A histidine sits near the start of a helix in this target, a luciferase-like domain-containing protein from Actinomycetes. Beyond it, the helix presents a mostly nonpolar face of valine, leucine, threonine and alanine, and against that face rests a 112-residue nanobody.

Target sequence: MPLPSAPLRKLGFLTIGLFDETDPRRGHESTLEIIQLGEHSEGPGERLWYGGGSLGSARWAGEHGMNFLISSVVKAEGGTDFADIQQSHIHAFRAAHPDGERARVSQGLVVIPTDSATADQRARYEEYAAKRLPRTTTPQGPAGLLFSPDFVGTANEIAERLYDHAAFREVDEVAFALPFTFEHDDYVQILTDIATALGPALGWRP

Starting nanobody: EVQLVESGGGLVQAGGSLRLSCVASGILLEKSFTAWYRQPPGNERDWVATIYKSATLYADSVKGRFTVSRDNAKNTLYLQMNSLEPEDTATYYCWDLFTNIWGQGTLVTVSS

Folding the sequences together gives this model.
């Protein structure tokens, strides 16, 4: 059983309009809003965060000495595997960054834990992920976008998949993208399971 | 500076009721994901209830007896505890997910 290189230090959430499902070309143009869990302003000189989904943007953020958020929607750029593409962005960012391997990276991911979900919620979440599955393996639109898999399952099932994720093994911070198409009852269920089950399974403590 | 300050704990007889308050500063509870936890003597902290926007969720052990609510004007989170039992004895904490900040806790003792 593979183990993570380090326990998760930070757990964050993205609250953005990722894309218009009737016009997928607009999906990633939405402004990323980063909510960083357990992180407070450290005072003057705190670095800016840059969100990106391409090698060029990763390199640019590194060259400018920023912190980097790896998007859960990336340009394929000839790549065939979403996790390997995110990993390549981490490597490009750190290679360009003056702090090298110590430069801060947060990984954008889509998780939908079901530990406390009702049967109806589980069915809707599985249908949501199933409809989106082709976008995770086949580049979408003129920009050639690949989407993160939607990790639906119990906290333990999701953790097992993340420990096998090429990019996840290289970070100690994540930023979970929350779908805006769900109901408030779904969000409270999902966020509660993240806080009480998934976060701890990934080594994060509330 | 973000702070959460609980109050309202005390000694209560079994079957009784108590309302806990959590006053927040430095964040707006209206835009937060907040929860009540409790730590029974000698045990780990257990999740009790969560509130986010208009939605709430409760641990099975408290459903139907406890109600979480929020007063946005006072930036205060409440936990109404009814039909209290000795096993509800614990230090109760409020917690904000987005900042990962805990309050200091308020002790509730339920006597038989």
């Amino acid at each position: 059983m593979p183990l993570p290189s380090a326990p998760l230090r930070k757990l964050g959430f993205l609250t953005i309009g990722l894309f218009d499902e009737t016009d997928p070309r607009r999906g990633h143009e939405s402004t990323l809003e980063i909510i960083q869990l357990g992180e407070h302003s450290e005072g003057p000189g705190e670095r800016l965060w840059y969100g990106g989904g391409s090698l060029g943007s990763a390199r640019w953020a590194g060259e400018h000495g920023m912190n980097f958020l790896i998007s859960s929607v990336v340009k394929a750029e000839g790549g065939t595997d979403f996790a390997d593409i995110q990993q390549s962005h981490i490597h490009a960012f750190r290679a360009a960054h003056p702090d090298g391997e110590r430069a801060r990276v947060s990984q954008g991911l889509v998780v939908i834990p079901t530990d406390s979900a009702t049967a109806d919620q589980r069915a809707r979440y599985e249908e949501y992920a199933a409809k989106r599955l082709p976008r995770t393996t086949t580049p979408q639109g003129p920009a050639g976008l690949l989407f993160s898999p939607d990790f639906v399952g119990t906290a333990n099932e999701i953790a097992e998949r993340l420990y096998d994720h090429a990019a996840f093994r290289e970070v100690d911070e994540v930023a979970f993208a929350l779908p805006f198409t769900f109901e408030h009852d779904d969000y409270v269920q999902i966020l509660t399971d993240i806080a009480t089950a998934l976060g701890p399974a990934l080594g994060w403590r509330p | 500076e973000v702070q959460l300050v609980e109050s309202g704990g005390g000694l209560v007889q079994a079957g009784g009721s108590l309302r806990l308050s959590c006053v927040a500063s430095g964040i707006l509870l209206e835009k937060s994901f907040t929860a009540w936890y409790r730590q029974p003597p000698g045990n780990e902290r257990d999740w009790v209830a969560t509130i986010y926007k208009s939605a709430t969720l409760y641990a099975d052990s408290v459903k139907g007896r406890f109600t979480v609510s929020r007063d946005n004007a006072k930036n205060t989170l409440y936990l109404q505890m009814n039909s209290l039992e000795p096993e509800d004895t614990a230090t109760y904490y409020c917690w904000d997910l987005f900042t990962n900040i805990w309050g200091q806790g308020t002790l509730v003792t339920v006597s038989s």

None of these binders has been made or tested, so structures and outcomes alike are computed. Numbering runs sequentially along each chain, without an antibody scheme.

That histidine is H184. At the start, the binder's CDR2 loop covers it and nearby V188, while binder F33 lies against target V188, L191 and T192. CDR3 reaches further, to target F13, A195, W204 and P206. Each step applies one or more swaps to the baseline, the best design so far.

## Step 1: T56W

Against the baseline, the T56W variant roughly ties on predicted affinity. The binder's threonine, in CDR2, only grazes target V188, and the much larger tryptophan does the same. The extra bulk apparently finds nothing to hold, and the swap is dropped.

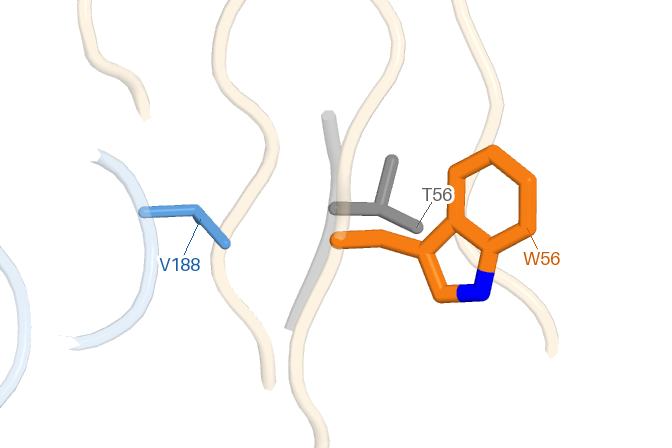
T56W beside target V188, with the old side chain in gray, the new one in orange and the target in blue. Only one of the repeated predictions is pictured each time, with dashes for its possible hydrogen bonds; the text counts only contacts that most of the models share.

## Step 2: S54D

Adding S54D to the binder should make predicted binding tighter. The CDR2 serine hardly reaches target H184, whereas aspartate forms a hydrogen bond with it. A carboxylate extends further than a serine hydroxyl and is a good acceptor for a histidine NH, which likely explains the gain. S54D joins the baseline.

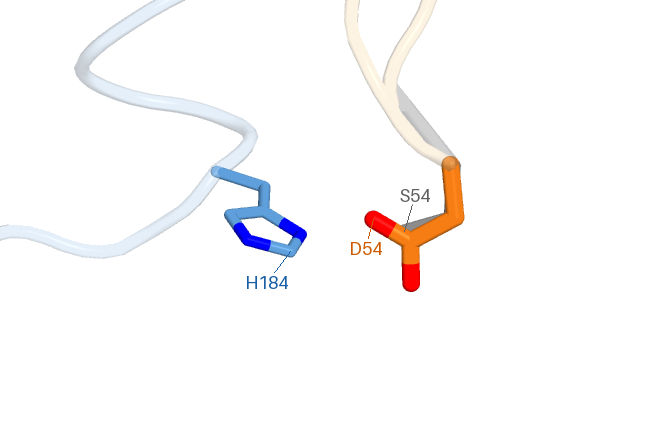
S54D next to target H184.

## Step 3: F33R and D54M

The F33R and D54M variant is expected to bind far more weakly than the baseline. It has no reliable bound structure, so only the old contacts offer clues. Arginine brings a charge to where a CDR1 ring meets target V188, L191 and T192, and methionine cannot replace the aspartate's bond to H184. Either could be responsible, and neither is kept.

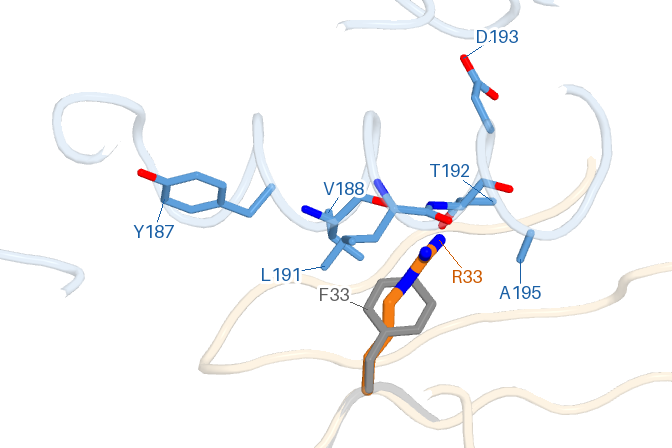
F33R overlaid on the earlier pose, near target V188, L191 and T192.

## Step 4: A55S

It seems that A55S, placed in the baseline, is unfavorable to modelled binding. Serine keeps alanine's contacts with target H184, D185 and V188, and adds hydrogen bonds to the backbone and side chain of D185. Elsewhere, however, binder D54 loses its bond to H184 and binder L97 loses touch with target W204. Those losses may outweigh the new bonds. Alanine stays.

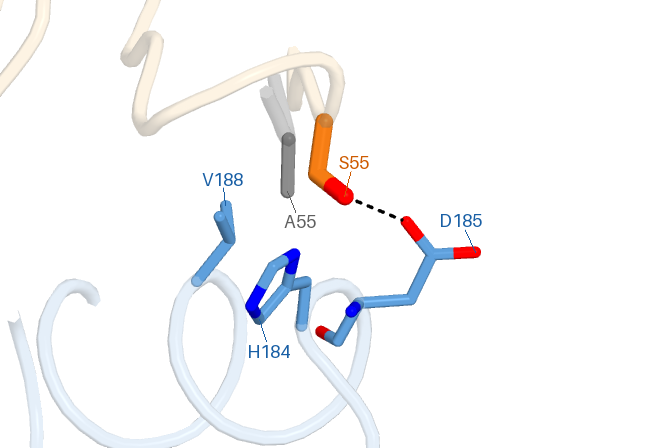
A55S among target H184, D185 and V188.

## Step 5: K53G

Against the baseline, K53G loses heavily on predicted affinity. The CDR2 lysine rests against target H184, and with glycine the nanobody cannot be placed with confidence. Removing the side chain probably costs that contact and may loosen the loop that holds binder D54. The swap is discarded.

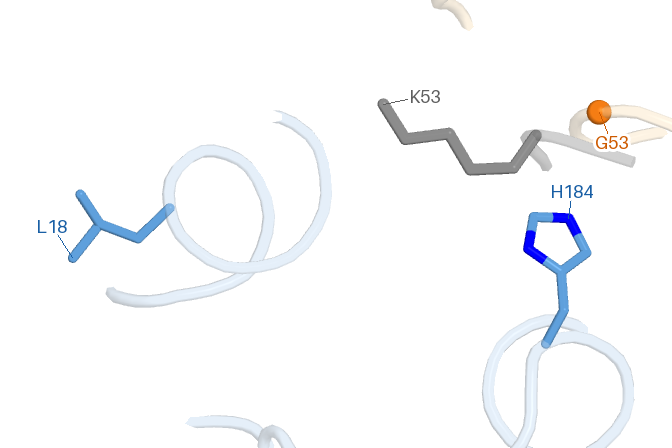
K53G with target L18 and H184.

## Step 6: Y52F, A55G, L57K and L97F

Adding Y52F, A55G, L57K and L97F is predicted to make binding much weaker. In the baseline, the three CDR2 residues line the target helix from H184 to T192, and CDR3's L97 touches target F13, L191 and W204. The variant yields no dependable arrangement, so the damage cannot be assigned to any one swap. The baseline stands.

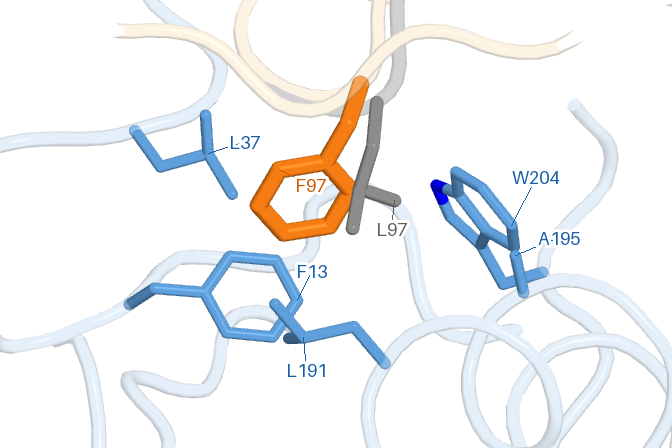
L97F overlaid on the earlier pose, near target F13, L191 and W204.

## Step 7: L57K

The L57K variant is expected to bind about as well as the baseline. Leucine contacts target Q189 and T192. Lysine's long chain keeps both, adds V188 and forms a hydrogen bond to target S116, while binder L97 slips away from W204. Gains and losses appear to cancel, so leucine stays.

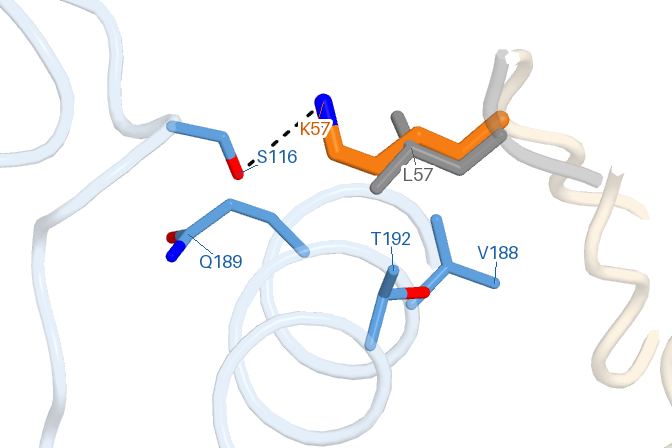
L57K with target S116, V188, Q189 and T192.

## Step 8: L97R

Placed in the baseline, L97R looks strongly unfavorable to computed binding. Leucine nestles among target F13, L191 and W204, while the arginine variant finds no convincing way to sit. Burying a charge in such a greasy patch is probably too costly, and the swap is rejected.

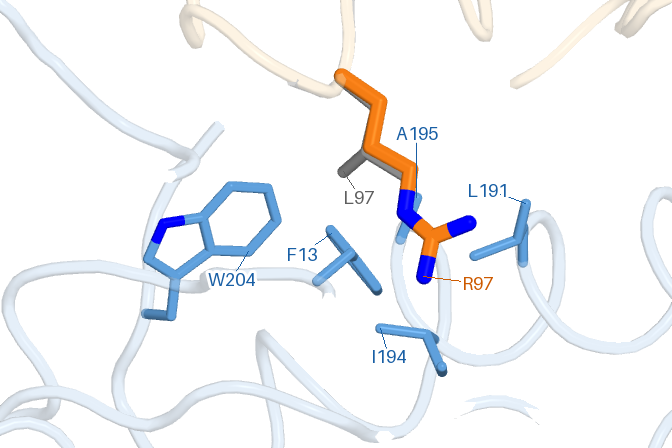
L97R overlaid on the earlier pose, among target F13, L191, A195 and W204.

## Step 9: F33E, L57R, T99S and N100S

Against the baseline, the variant with F33E, L57R, T99S and N100S loses badly on predicted affinity. Its position on the target is uncertain. Glutamate beside target V188 and L191 is one suspect, but the set also replaces binder N100, which bonds to the backbone of target R205 and touches P206. No swap is isolated here, and all are dropped.

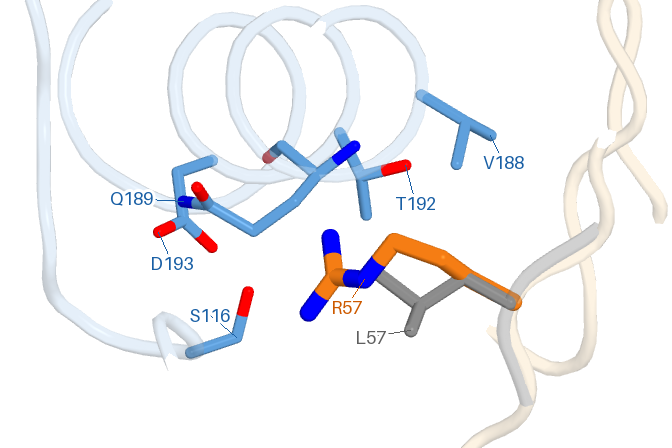
L57R overlaid on the earlier pose, near target S116, Q189 and T192.

## Step 10: Y52R and N100R

Adding Y52R and N100R should make modelled binding far weaker. Binder Y52 lays its ring against target Y187 and V188, and N100 sits by target R205 and P206. No trustworthy complex emerges with the arginines. Long, charged side chains may fit poorly at either spot, and the baseline is unchanged.

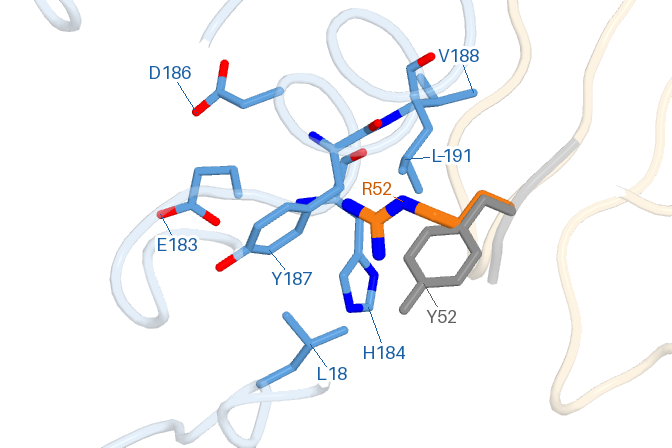
Y52R overlaid on the earlier pose, near target H184, Y187 and V188.

## Step 11: T34L and T56W

The T34L and T56W variant is expected to bind more strongly than the baseline. The contacts do not explain why: binder position 34, in CDR1, has no steady contact before or after, and position 56 still just brushes target V188. Since T56W alone ties in an earlier background, leucine may be acting within the nanobody, alone or with the tryptophan. Both join S54D in the baseline.

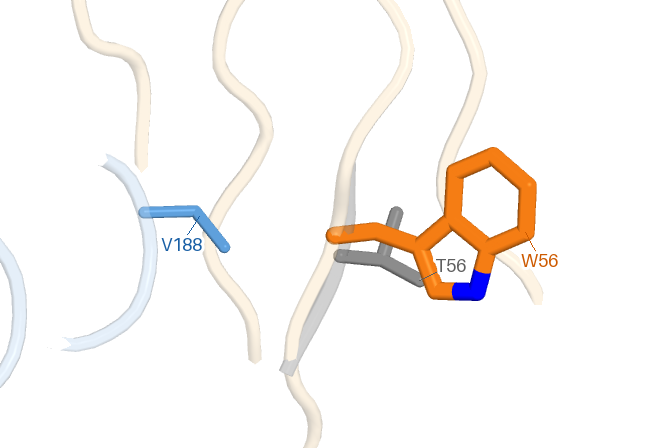
T56W next to target V188.

## Step 12: K53G and A55S

Together, K53G and A55S seem very unfavorable to predicted binding. Glycine scarcely touches target H184, and although serine again bonds to D185, binder D54 loses its bond to H184 and binder F33 loses V188. Each swap also hurts alone, and a weakened hold on the histidine is a plausible common cause. Neither is kept.

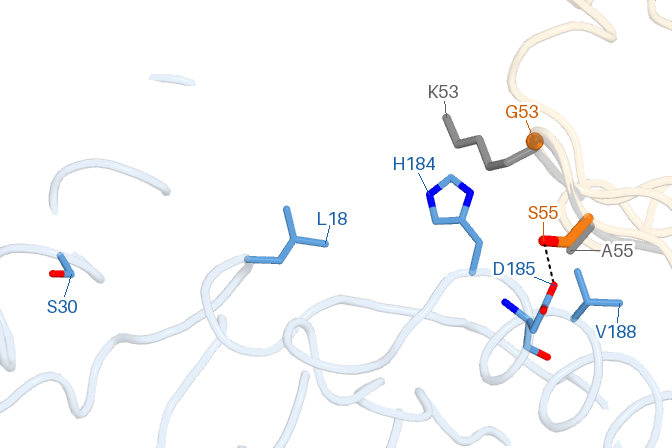
A55S and K53G around target H184, D185 and V188.

## Step 13: A55S and L97F

Against the baseline, the A55S and L97F variant loses by a wide margin on computed affinity. Serine makes its bonds to target D185. Phenylalanine keeps target F13 but trades L191 for I194, A195 and W204. The larger ring may fit awkwardly in this setting, though the contacts alone do not explain so large a drop. The pair is set aside.

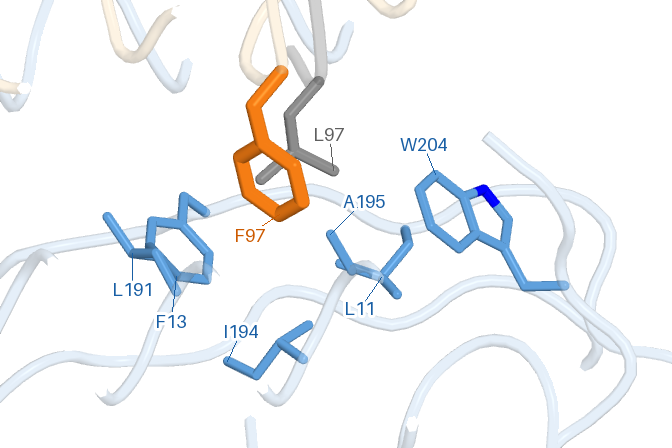
L97F among target F13, L191, I194, A195 and W204.

## Step 14: Y52F, K53H, A55F and L97F

Adding Y52F, K53H, A55F and L97F is predicted to weaken binding greatly. There is no firm structure to inspect. Binder A55 fits against target H184, D185 and V188, where a phenyl ring could be too bulky, but losing K53 beside H184 or either other change could matter too. None goes forward.

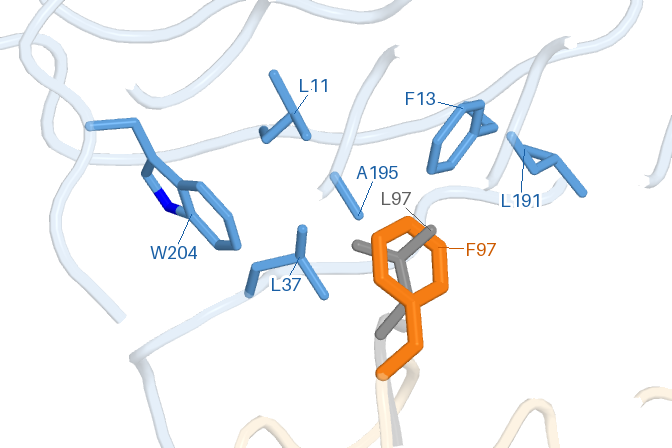
L97F with target F13, L37, L191 and W204.

## Step 15: D54G and L57Y

The D54G and L57Y variant is expected to show far weaker binding than the baseline. Glycine removes the carboxylate that bonds to target H184, and tyrosine puts a rigid ring where leucine meets T192. With the complex unresolved, the missing bond is a likely contributor but an unproven one. Both swaps are dropped.

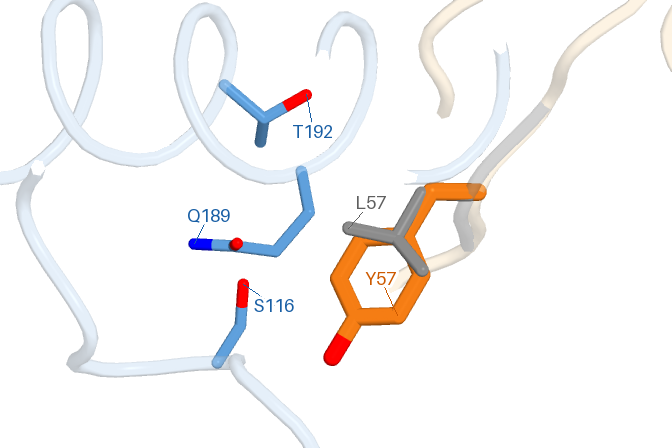
L57Y overlaid on the earlier pose, near target S116, Q189 and T192.

## Step 16: K53G and W56T

In the baseline, K53G with W56T appears sharply unfavorable to modelled binding. The variant settles into no clear position. Binder W56 only skims target V188, while K53G has this effect alone in step 5, so losing the lysine at H184 is the likelier cause. The baseline holds.

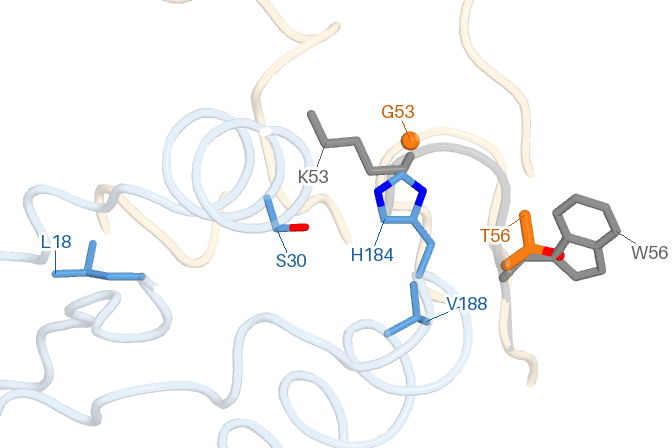
K53G and W56T with target H184 and V188.

## Step 17: F33A, A55S, L57K and L97F

Against the baseline, the variant with F33A, A55S, L57K and L97F wins on predicted affinity. Binder A33 gives up the ring's contacts and only grazes target L191, while F97 lies against L191 and A195. Binder S55 bonds to target D185 and K57 to S116, with the bond from D54 to H184 intact. Binder Y52 loses V188, and N100 loses P206.

A55S and L97F fare very poorly in step 13, so adding F33A and L57K turns the result around. Perhaps shrinking position 33 leaves room for F97 beside L191, or the lysine steadies CDR2. No variant separates these ideas, and all four swaps enter the baseline.

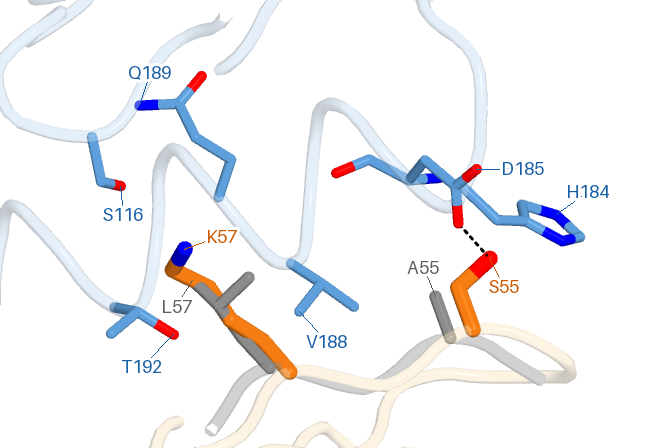
A55S and L57K with target S116, H184, D185 and T192.

## Step 18: A33M, D54Q, S55G and T99S

Adding A33M, D54Q, S55G and T99S should make predicted binding much weaker. No reliable complex results. Glycine removes the hydroxyl facing target D185, glutamine alters the partner of H184, and methionine could crowd binder F97. Binder T99 has only fleeting contact with target G38 to H40. The causes cannot be separated, and the set is rejected.

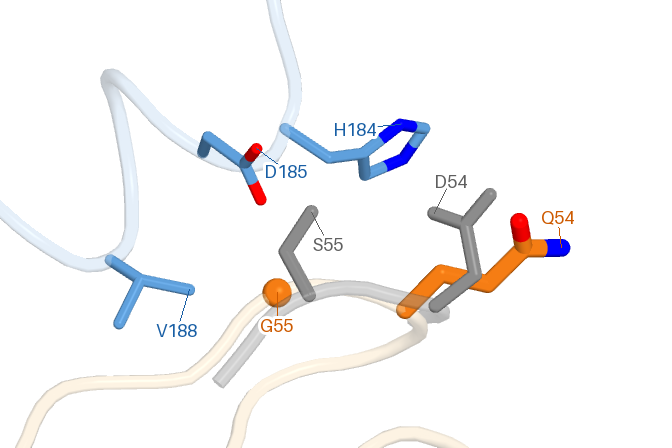
S55G and D54Q beside target H184, D185 and V188.

## The resulting design

The best design overall comes from step 17 and carries F33A, T34L, S54D, A55S, T56W, L57K and L97F. It is predicted to bind far better than the start, with a confidently modelled interface.

Final sequence: EVQLVESGGGLVQAGGSLRLSCVASGILLEKSALAWYRQPPGNERDWVATIYKDSWKYADSVKGRFTVSRDNAKNTLYLQMNSLEPEDTATYYCWDFFTNIWGQGTLVTVSS

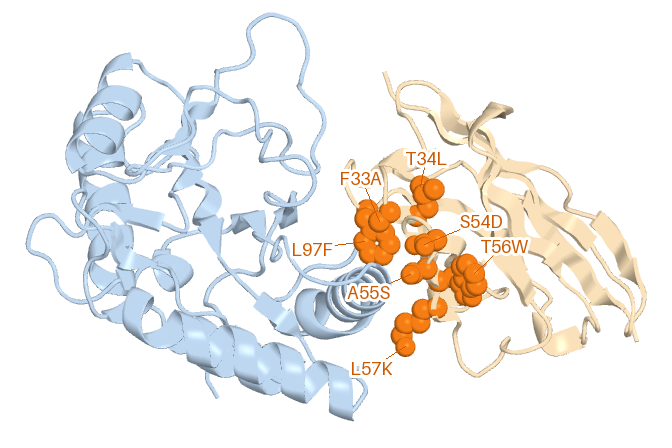
The whole final complex, with the target in pale blue, the binder in pale orange and side chains that differ from the start as orange spheres.

## What this target wants

The predictions favor a polar grip on the start of the helix. Binder K53 rests against target H184, and D54 hydrogen-bonds to it, the only gain traced to a single swap. Binder S55 and K57 add bonds to target D185 and S116, but are favored only in combination with A33 and F97.

Further along, they favor aromatic and nonpolar side chains. Binder Y52 covers target I16, H184 and Y187, W47 covers T192 and T196, F97 and F98 share L191, and W95 and W102 meet P206. Among them, the small binder T50 bonds to target T192. L34 and W56 help as a pair for reasons the contacts leave open.

The predictions disfavor glycine at binder position 53 and arginine at 97. Less certainly, they also argue against charges at 33 or 52 and against giving up D54. Positions 33 and 97 are best considered together, since every variant with phenylalanine at both is predicted to bind far more weakly than its baseline.